# Edits to a minibinder against a bacterial YARHG domain-containing protein

The target was a YARHG domain-containing protein from Bacteria.

Target sequence: MKKAAIAALLFLAGATPGLAQSCDEFWYQRNMIYKEAGYCFKTANAIRNFGNAGCKYDDQADVPLSARLRAEIAEIKSLERAMKCAP

Starting binder sequence: LHPKIAKMIKGITRVARRIIRTRKKQAANPGGMSEEQKRQMRQQVVPQLQNMAKVAIWFIEESDDPELDDDIKEEGIEVVQKVFAGLIAEALA

All structures and effects on binding described here came from computed models of the complex, and none was measured.

Variant 1. The edit was Gly11 to Arg, in the binder's first helix, where the glycine only grazed the target's Glu75. The variant came out behind the starting design in the prediction, so the starting design remained the working design. The binder could not be placed on the target with confidence, which left no reliable arginine contacts to explain the result.

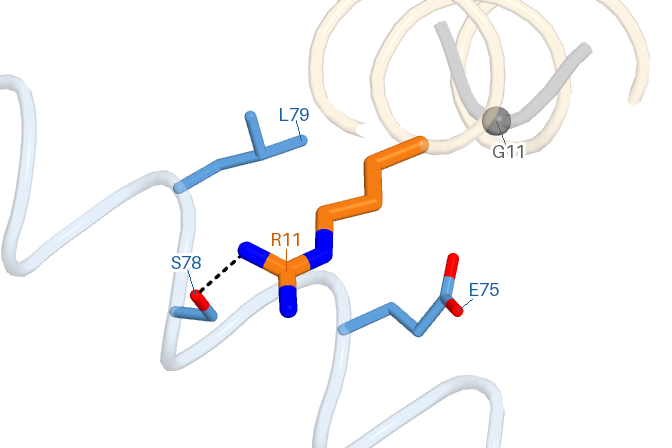
Gly11 to Arg near the target's Glu75, Ser78 and Leu79, with the old residue in gray, the new side chain in orange and target residues in blue. Only one of the repeated predictions is pictured each time, with dashes for its possible hydrogen bonds; the text follows the consensus of the predictions, so the two can differ.

Variant 2. Val15 to Glu changed a first-helix residue that rested against the target's Phe26, Glu75, Ile76 and Leu79. The predicted effect was negative, and valine stayed. No dependable arrangement of the complex emerged. A likely reason was that glutamate brought a charge into a largely hydrophobic patch, where it would have to shed water and sit near the like charge of the target's Glu75.

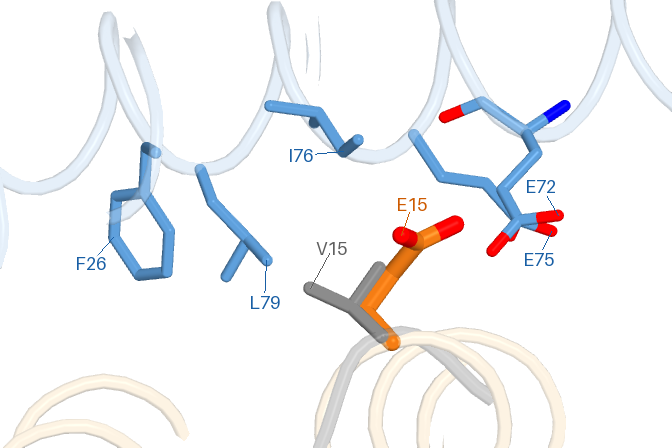
Val15 to Glu, laid onto the working design's pose, with the target's Phe26, Glu72, Glu75, Ile76 and Leu79.

Variant 3. One turn along the same helix, Ile19 to Gln replaced a side chain lying against the target's Glu25 and Gln29. This variant was a poorer predicted binder and was set aside. Its placement on the target was uncertain, so the glutamine's contacts were unknown. Even polar residues have nonpolar carbon stems, and isoleucine may have covered those of its neighbors better than a flexible amide could.

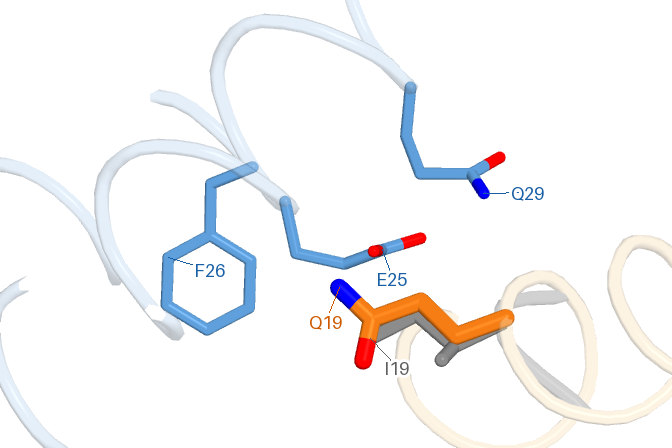
Ile19 to Gln, laid onto the working design's pose, with the target's Glu25, Phe26 and Gln29.

Variant 4. In the binder's second helix, Gln48 to Thr altered a residue that leaned on the target's Glu25. The variant came out far ahead in the prediction and became the working design. Thr48 formed a hydrogen bond with the target's Ser22 and fitted against Ser22, Glu25 and Phe26. Threonine holds a hydroxyl and a methyl group close to the backbone, which probably suited a spot where polar and aromatic surfaces met. Elsewhere, the binder's Arg14 lost its salt bridge to the target's Glu75.

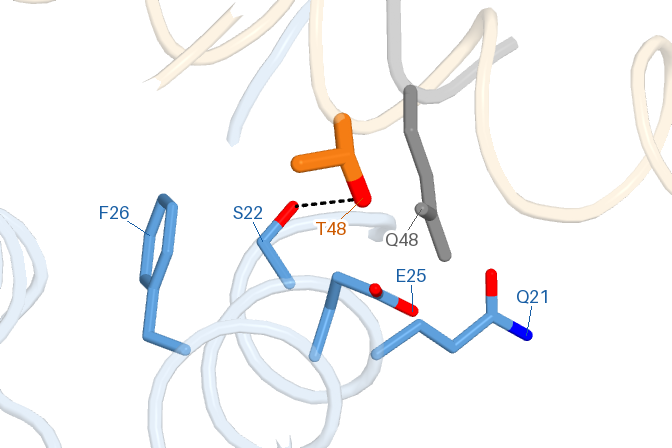
Gln48 to Thr with the target's Gln21, Ser22, Glu25 and Phe26.

Variant 5. Gln26 to Ile was made in the first helix, where the glutamine formed a hydrogen bond with the target's Tyr28. The edit was expected to reduce affinity and was not kept. Isoleucine made only glancing contact with the tyrosine. Its hydrocarbon side chain cannot form hydrogen bonds, and it apparently offered too little packing in exchange.

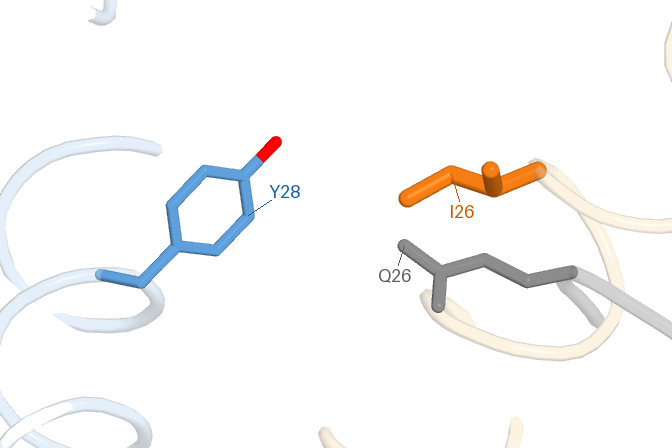
Gln26 to Ile beside the target's Tyr28.

Variant 6. Gly11 to Arg was made on the working design carrying Thr48, in which the glycine still just brushed the target's Glu75. The result was a better predicted binder, and the working design now carried both Arg11 and Thr48. Arg11 lay along Glu75 and formed a salt bridge with it. The binder's Arg14 also gained contact with the target's Arg68, while its Val15 lost contact with the target's Leu79. The same edit had fallen behind in variant 1, so its value depended on the rest of the binder. Perhaps Thr48 had settled the complex in a way that freed Glu75 from Arg14 and left it open to a new partner.

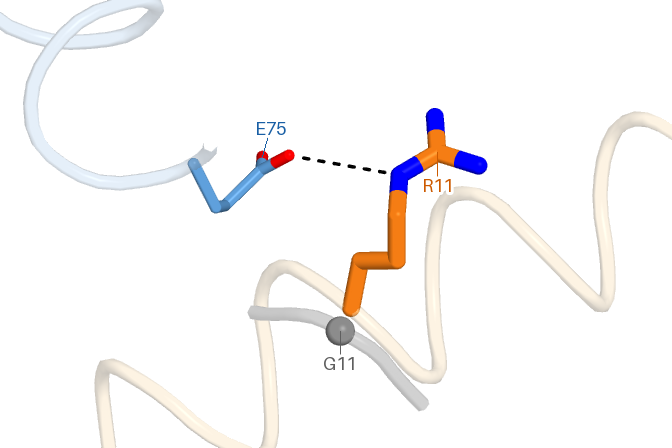
Gly11 to Arg beside the target's Glu75.

Variant 7. Asp70 to Tyr lay in the binder's third helix, where the aspartate made faint contact with the target's Lys2. The predicted effect was strongly negative, and aspartate was retained. Tyrosine found no consistent partner on the target. Losing an attraction between opposite charges may have contributed, but so faint a contact did not explain so large an effect.

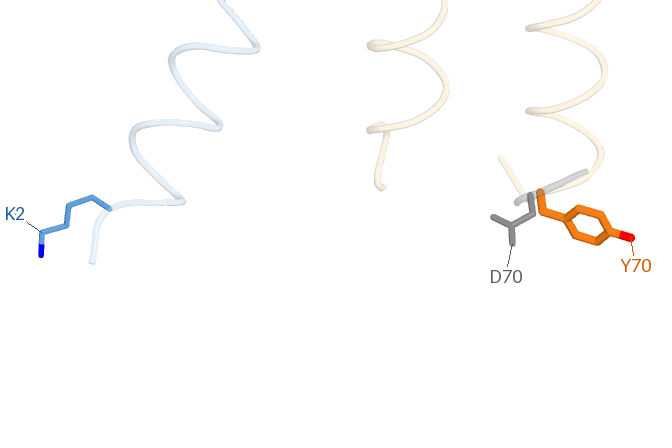
Asp70 to Tyr with the target's Lys2.

Variant 8. Gln44 to Arg changed a second-helix residue that sat against the target's Gln21. The variant came out about level in the prediction, and the working design stood. Arginine rested on the same residue, which suggested that its added charge had found no useful role.

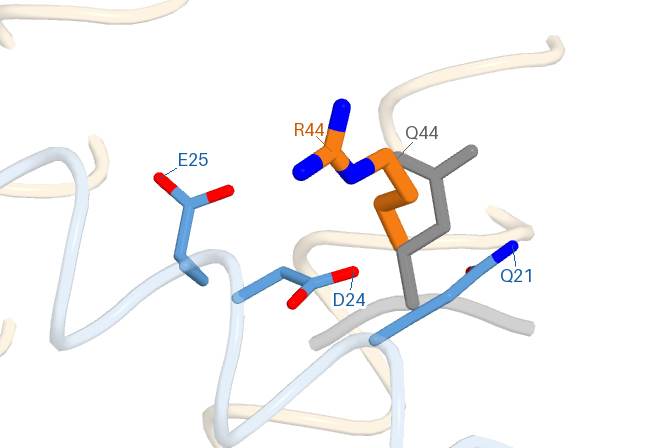
Gln44 to Arg with the target's Gln21, Asp24 and Glu25.

Variant 9. Arg11 to His replaced the first-helix side chain that lay along the target's Glu75 and formed a salt bridge with it. The variant was a far poorer predicted binder, so arginine stayed. The binder sat differently on the target, with His11 only skimming the target's Lys35 and Glu36. Histidine is shorter than arginine and mostly uncharged at neutral pH, so it probably could not maintain the pairing with Glu75.

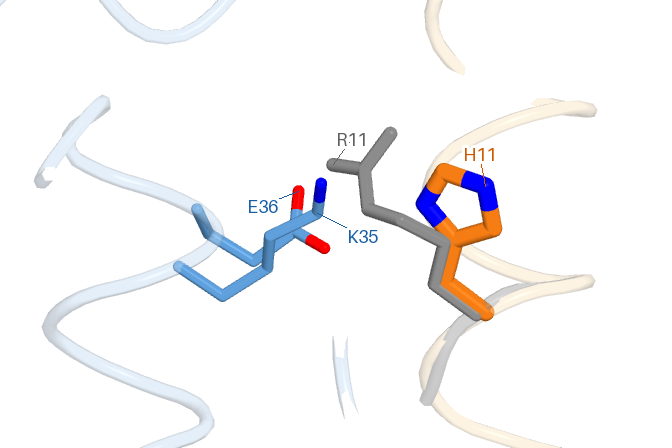
Arg11 to His, with the two binders superimposed, near the target's Lys35 and Glu36.

Variant 10. The edit Glu74 to Gly fell in the third helix, at a residue with no lasting contact with the target. The predicted effect was about neutral, and the edit was not carried forward. Glycine likewise stayed out of the interface. It tends to destabilize helices, but any such cost did not show in this comparison.

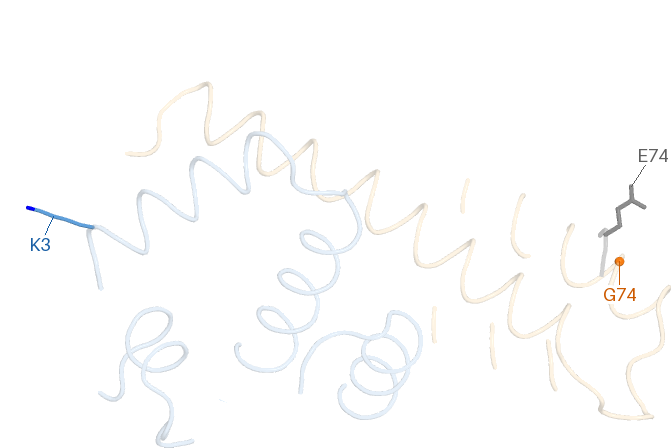
Glu74 to Gly with the target's Lys3.

Variant 11. In the second helix, Ile57 to Leu altered a side chain that lightly touched the target's Ala8. Affinity was expected to stay much the same, and isoleucine was kept. Leucine had no persistent contact with the target, so the original touch had probably contributed little.

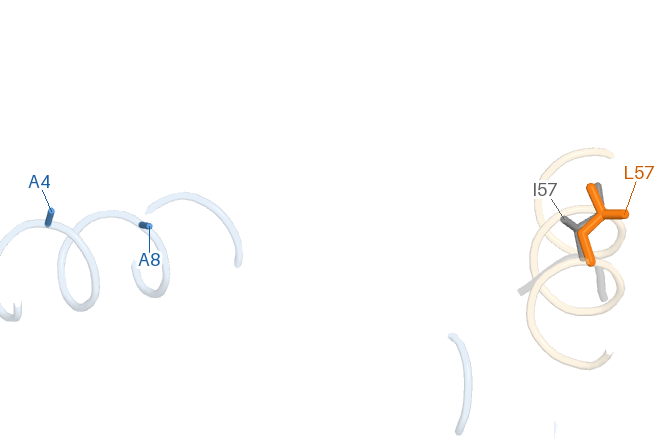
Ile57 to Leu with the target's Ala4 and Ala8.

Variant 12. Glu61 to Ser changed a second-helix residue that formed a hydrogen bond with the backbone of the target's Ala5. The prediction put this variant roughly even with the working design, which was retained. The shorter serine lost that bond and made no regular contact in its place. A hydrogen bond exposed to solvent often adds little because water can satisfy both partners, and that may have been the case here.

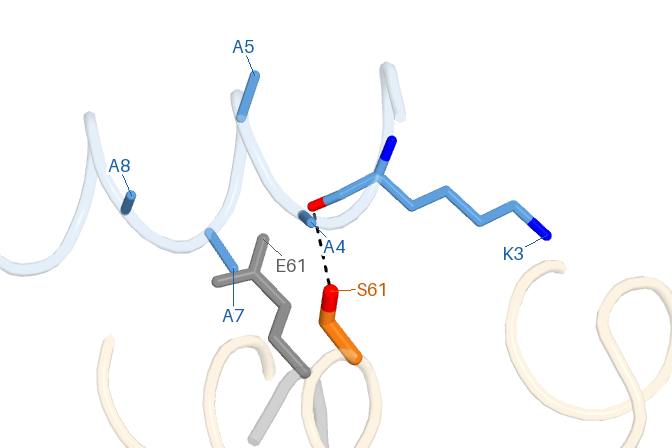
Glu61 to Ser with the target's Lys3, Ala4, Ala5, Ala7 and Ala8.

Variant 13. Gln26 to Asn kept the amide group of the first-helix residue that bonded to the target's Tyr28, on a side chain one carbon shorter. The variant came out behind in the prediction and was dropped. The binder adopted a different pose, with Asn26 against the target's Gln21. Taken with the isoleucine variant, this suggested that the bond to Tyr28 required both a polar group and the reach of glutamine.

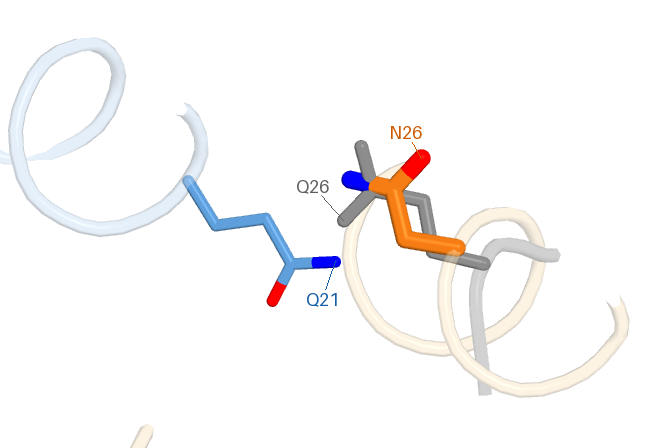
Gln26 to Asn, with the two binders superimposed, beside the target's Gln21.

Variant 14. Glu74 to Arg reversed the charge of a third-helix residue that had no regular partner on the target. Predicted binding was essentially unchanged, and glutamate stayed. Arginine did not engage the target either. Together with the glycine variant, this implied that the interface was largely indifferent to this side chain.

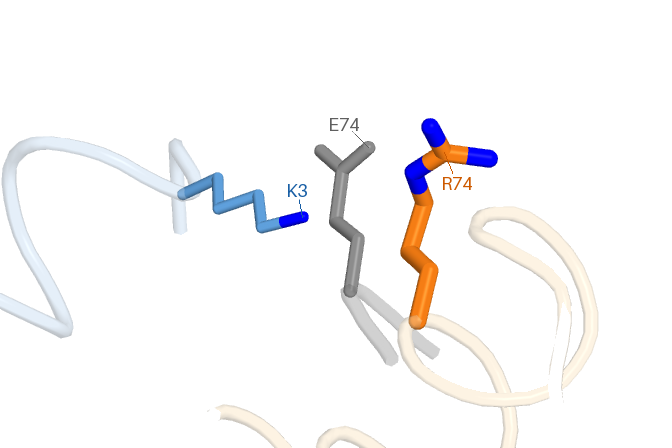
Glu74 to Arg with the target's Lys3.

Variant 15. Arg18 to Ala was made in the first helix, where the arginine lay against the target's Ile33 and formed a salt bridge with its Glu72. The edit was expected to reduce affinity, and arginine was retained. Alanine had no stable contact, and the binder took up a different position. Arginine probably served two purposes, covering a hydrophobic residue with its stem and pairing with an acid at its tip, and a methyl group was too small and neutral for either.

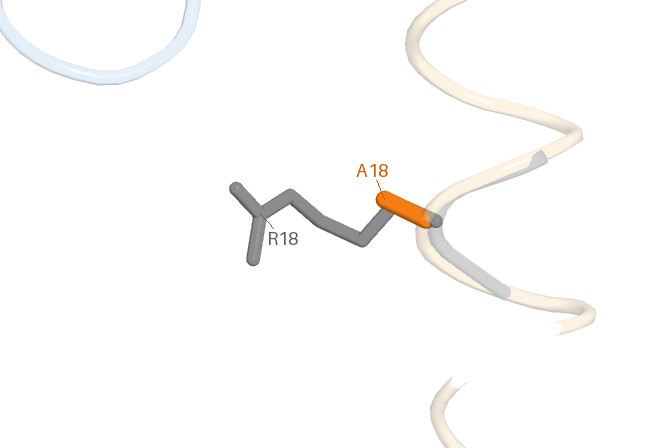
Arg18 to Ala, with the two binders superimposed and no target residue near enough to be drawn.

Variant 16. Ala53 to Phe enlarged a second-helix residue that sat against the target's Phe11. The variant was a comparable predicted binder and was not adopted. The binder shifted, leaving Phe53 without a consistent partner, while its Val15 regained contact with the target's Leu79. The loss and the gain may have roughly offset each other.

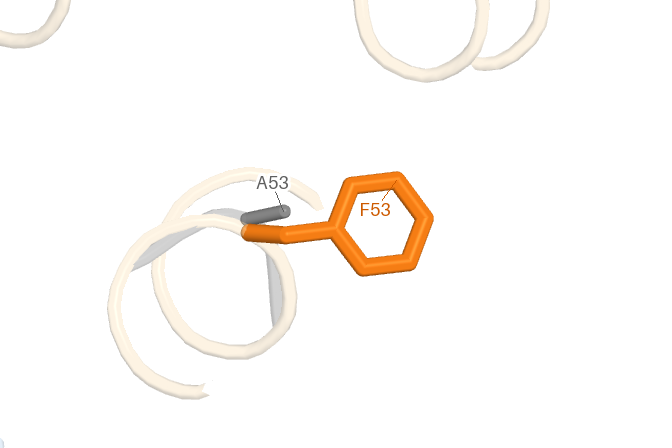
Ala53 to Phe, with the two binders superimposed and no target residue within drawing range.

Variant 17. Gln44 to Phe put an aromatic ring at the second-helix position that rested on the target's Gln21. The predicted effect was negligible, so glutamine remained. Phenylalanine also lay against Gln21, and the binder's Asn51 gained a hydrogen bond to the backbone of the target's Gly18, with no evident benefit. Since glutamine, arginine and phenylalanine fared alike, this contact seemed to depend little on side-chain chemistry.

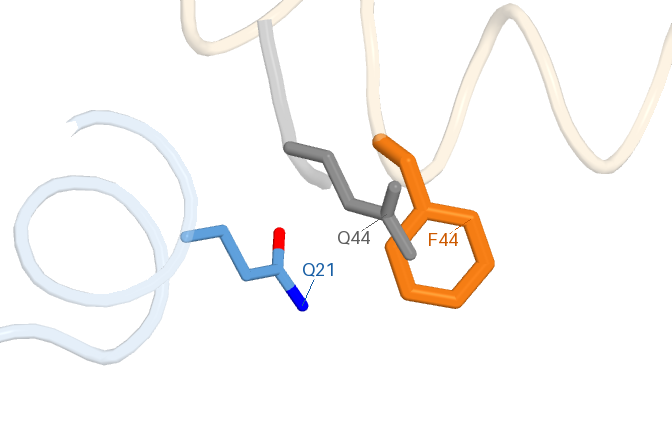
Gln44 to Phe beside the target's Gln21.

Variant 18. Phe59 to Lys replaced a second-helix ring that leaned on the target's Ala82. The variant finished about level in the prediction, and the working design was unchanged. Lysine formed a hydrogen bond with the target's Ser78 instead, plausibly trading a small hydrophobic contact for a polar one of similar worth.

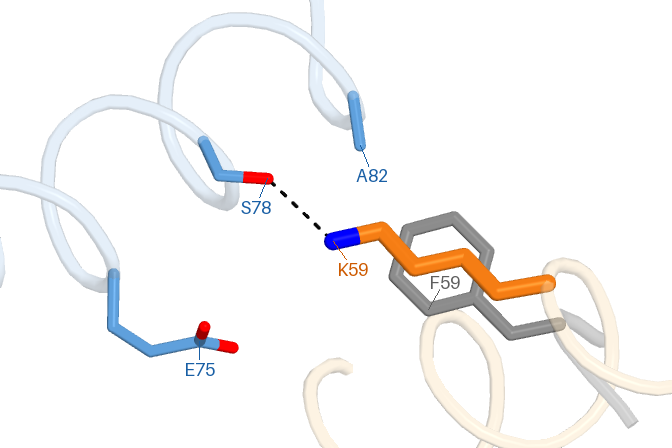
Phe59 to Lys with the target's Glu75, Ser78 and Ala82.

The best design overall was variant 6, which combined Gln48 to Thr with Gly11 to Arg. It came out far ahead of the starting design in the prediction, and its interface was modelled with confidence.

Final binder sequence: LHPKIAKMIKRITRVARRIIRTRKKQAANPGGMSEEQKRQMRQQVVPTLQNMAKVAIWFIEESDDPELDDDIKEEGIEVVQKVFAGLIAEALA

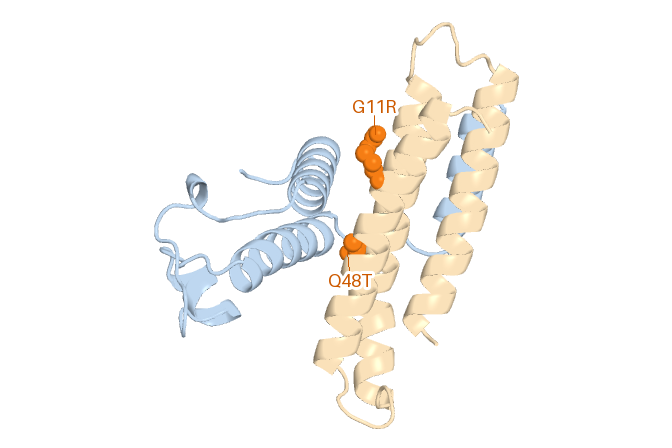
The whole final complex, with the target in pale blue, the binder in pale orange and the edited side chains, Arg11 and Thr48, as orange spheres.

The predictions favored a binder whose first two helices covered the target's hydrophobic patch around Phe26, Ile76, Leu79 and Met83. The binder's Val15 and Ile19 were each preferred to the charged or polar replacement tried. Its Ile12, Met52 and Val55 also lay on this patch, though no edit tested them. The largest predicted gain came at binder position 48, from a short, branched side chain able to bond with the target's Ser22 while touching its Phe26.

Around the patch, the predictions favored long side chains matched to particular target residues: arginine at binder position 18 for Glu72, glutamine at 26 for Tyr28, and, once Thr48 was present, arginine at 11 for Glu75. They argued against shortening these side chains or removing their charged or polar tips, against an acid at position 15, and, for unclear reasons, against tyrosine in place of the binder's Asp70. Binder positions 44, 53, 57, 59, 61 and 74 tolerated the edits tried, with no clear predicted gain or loss.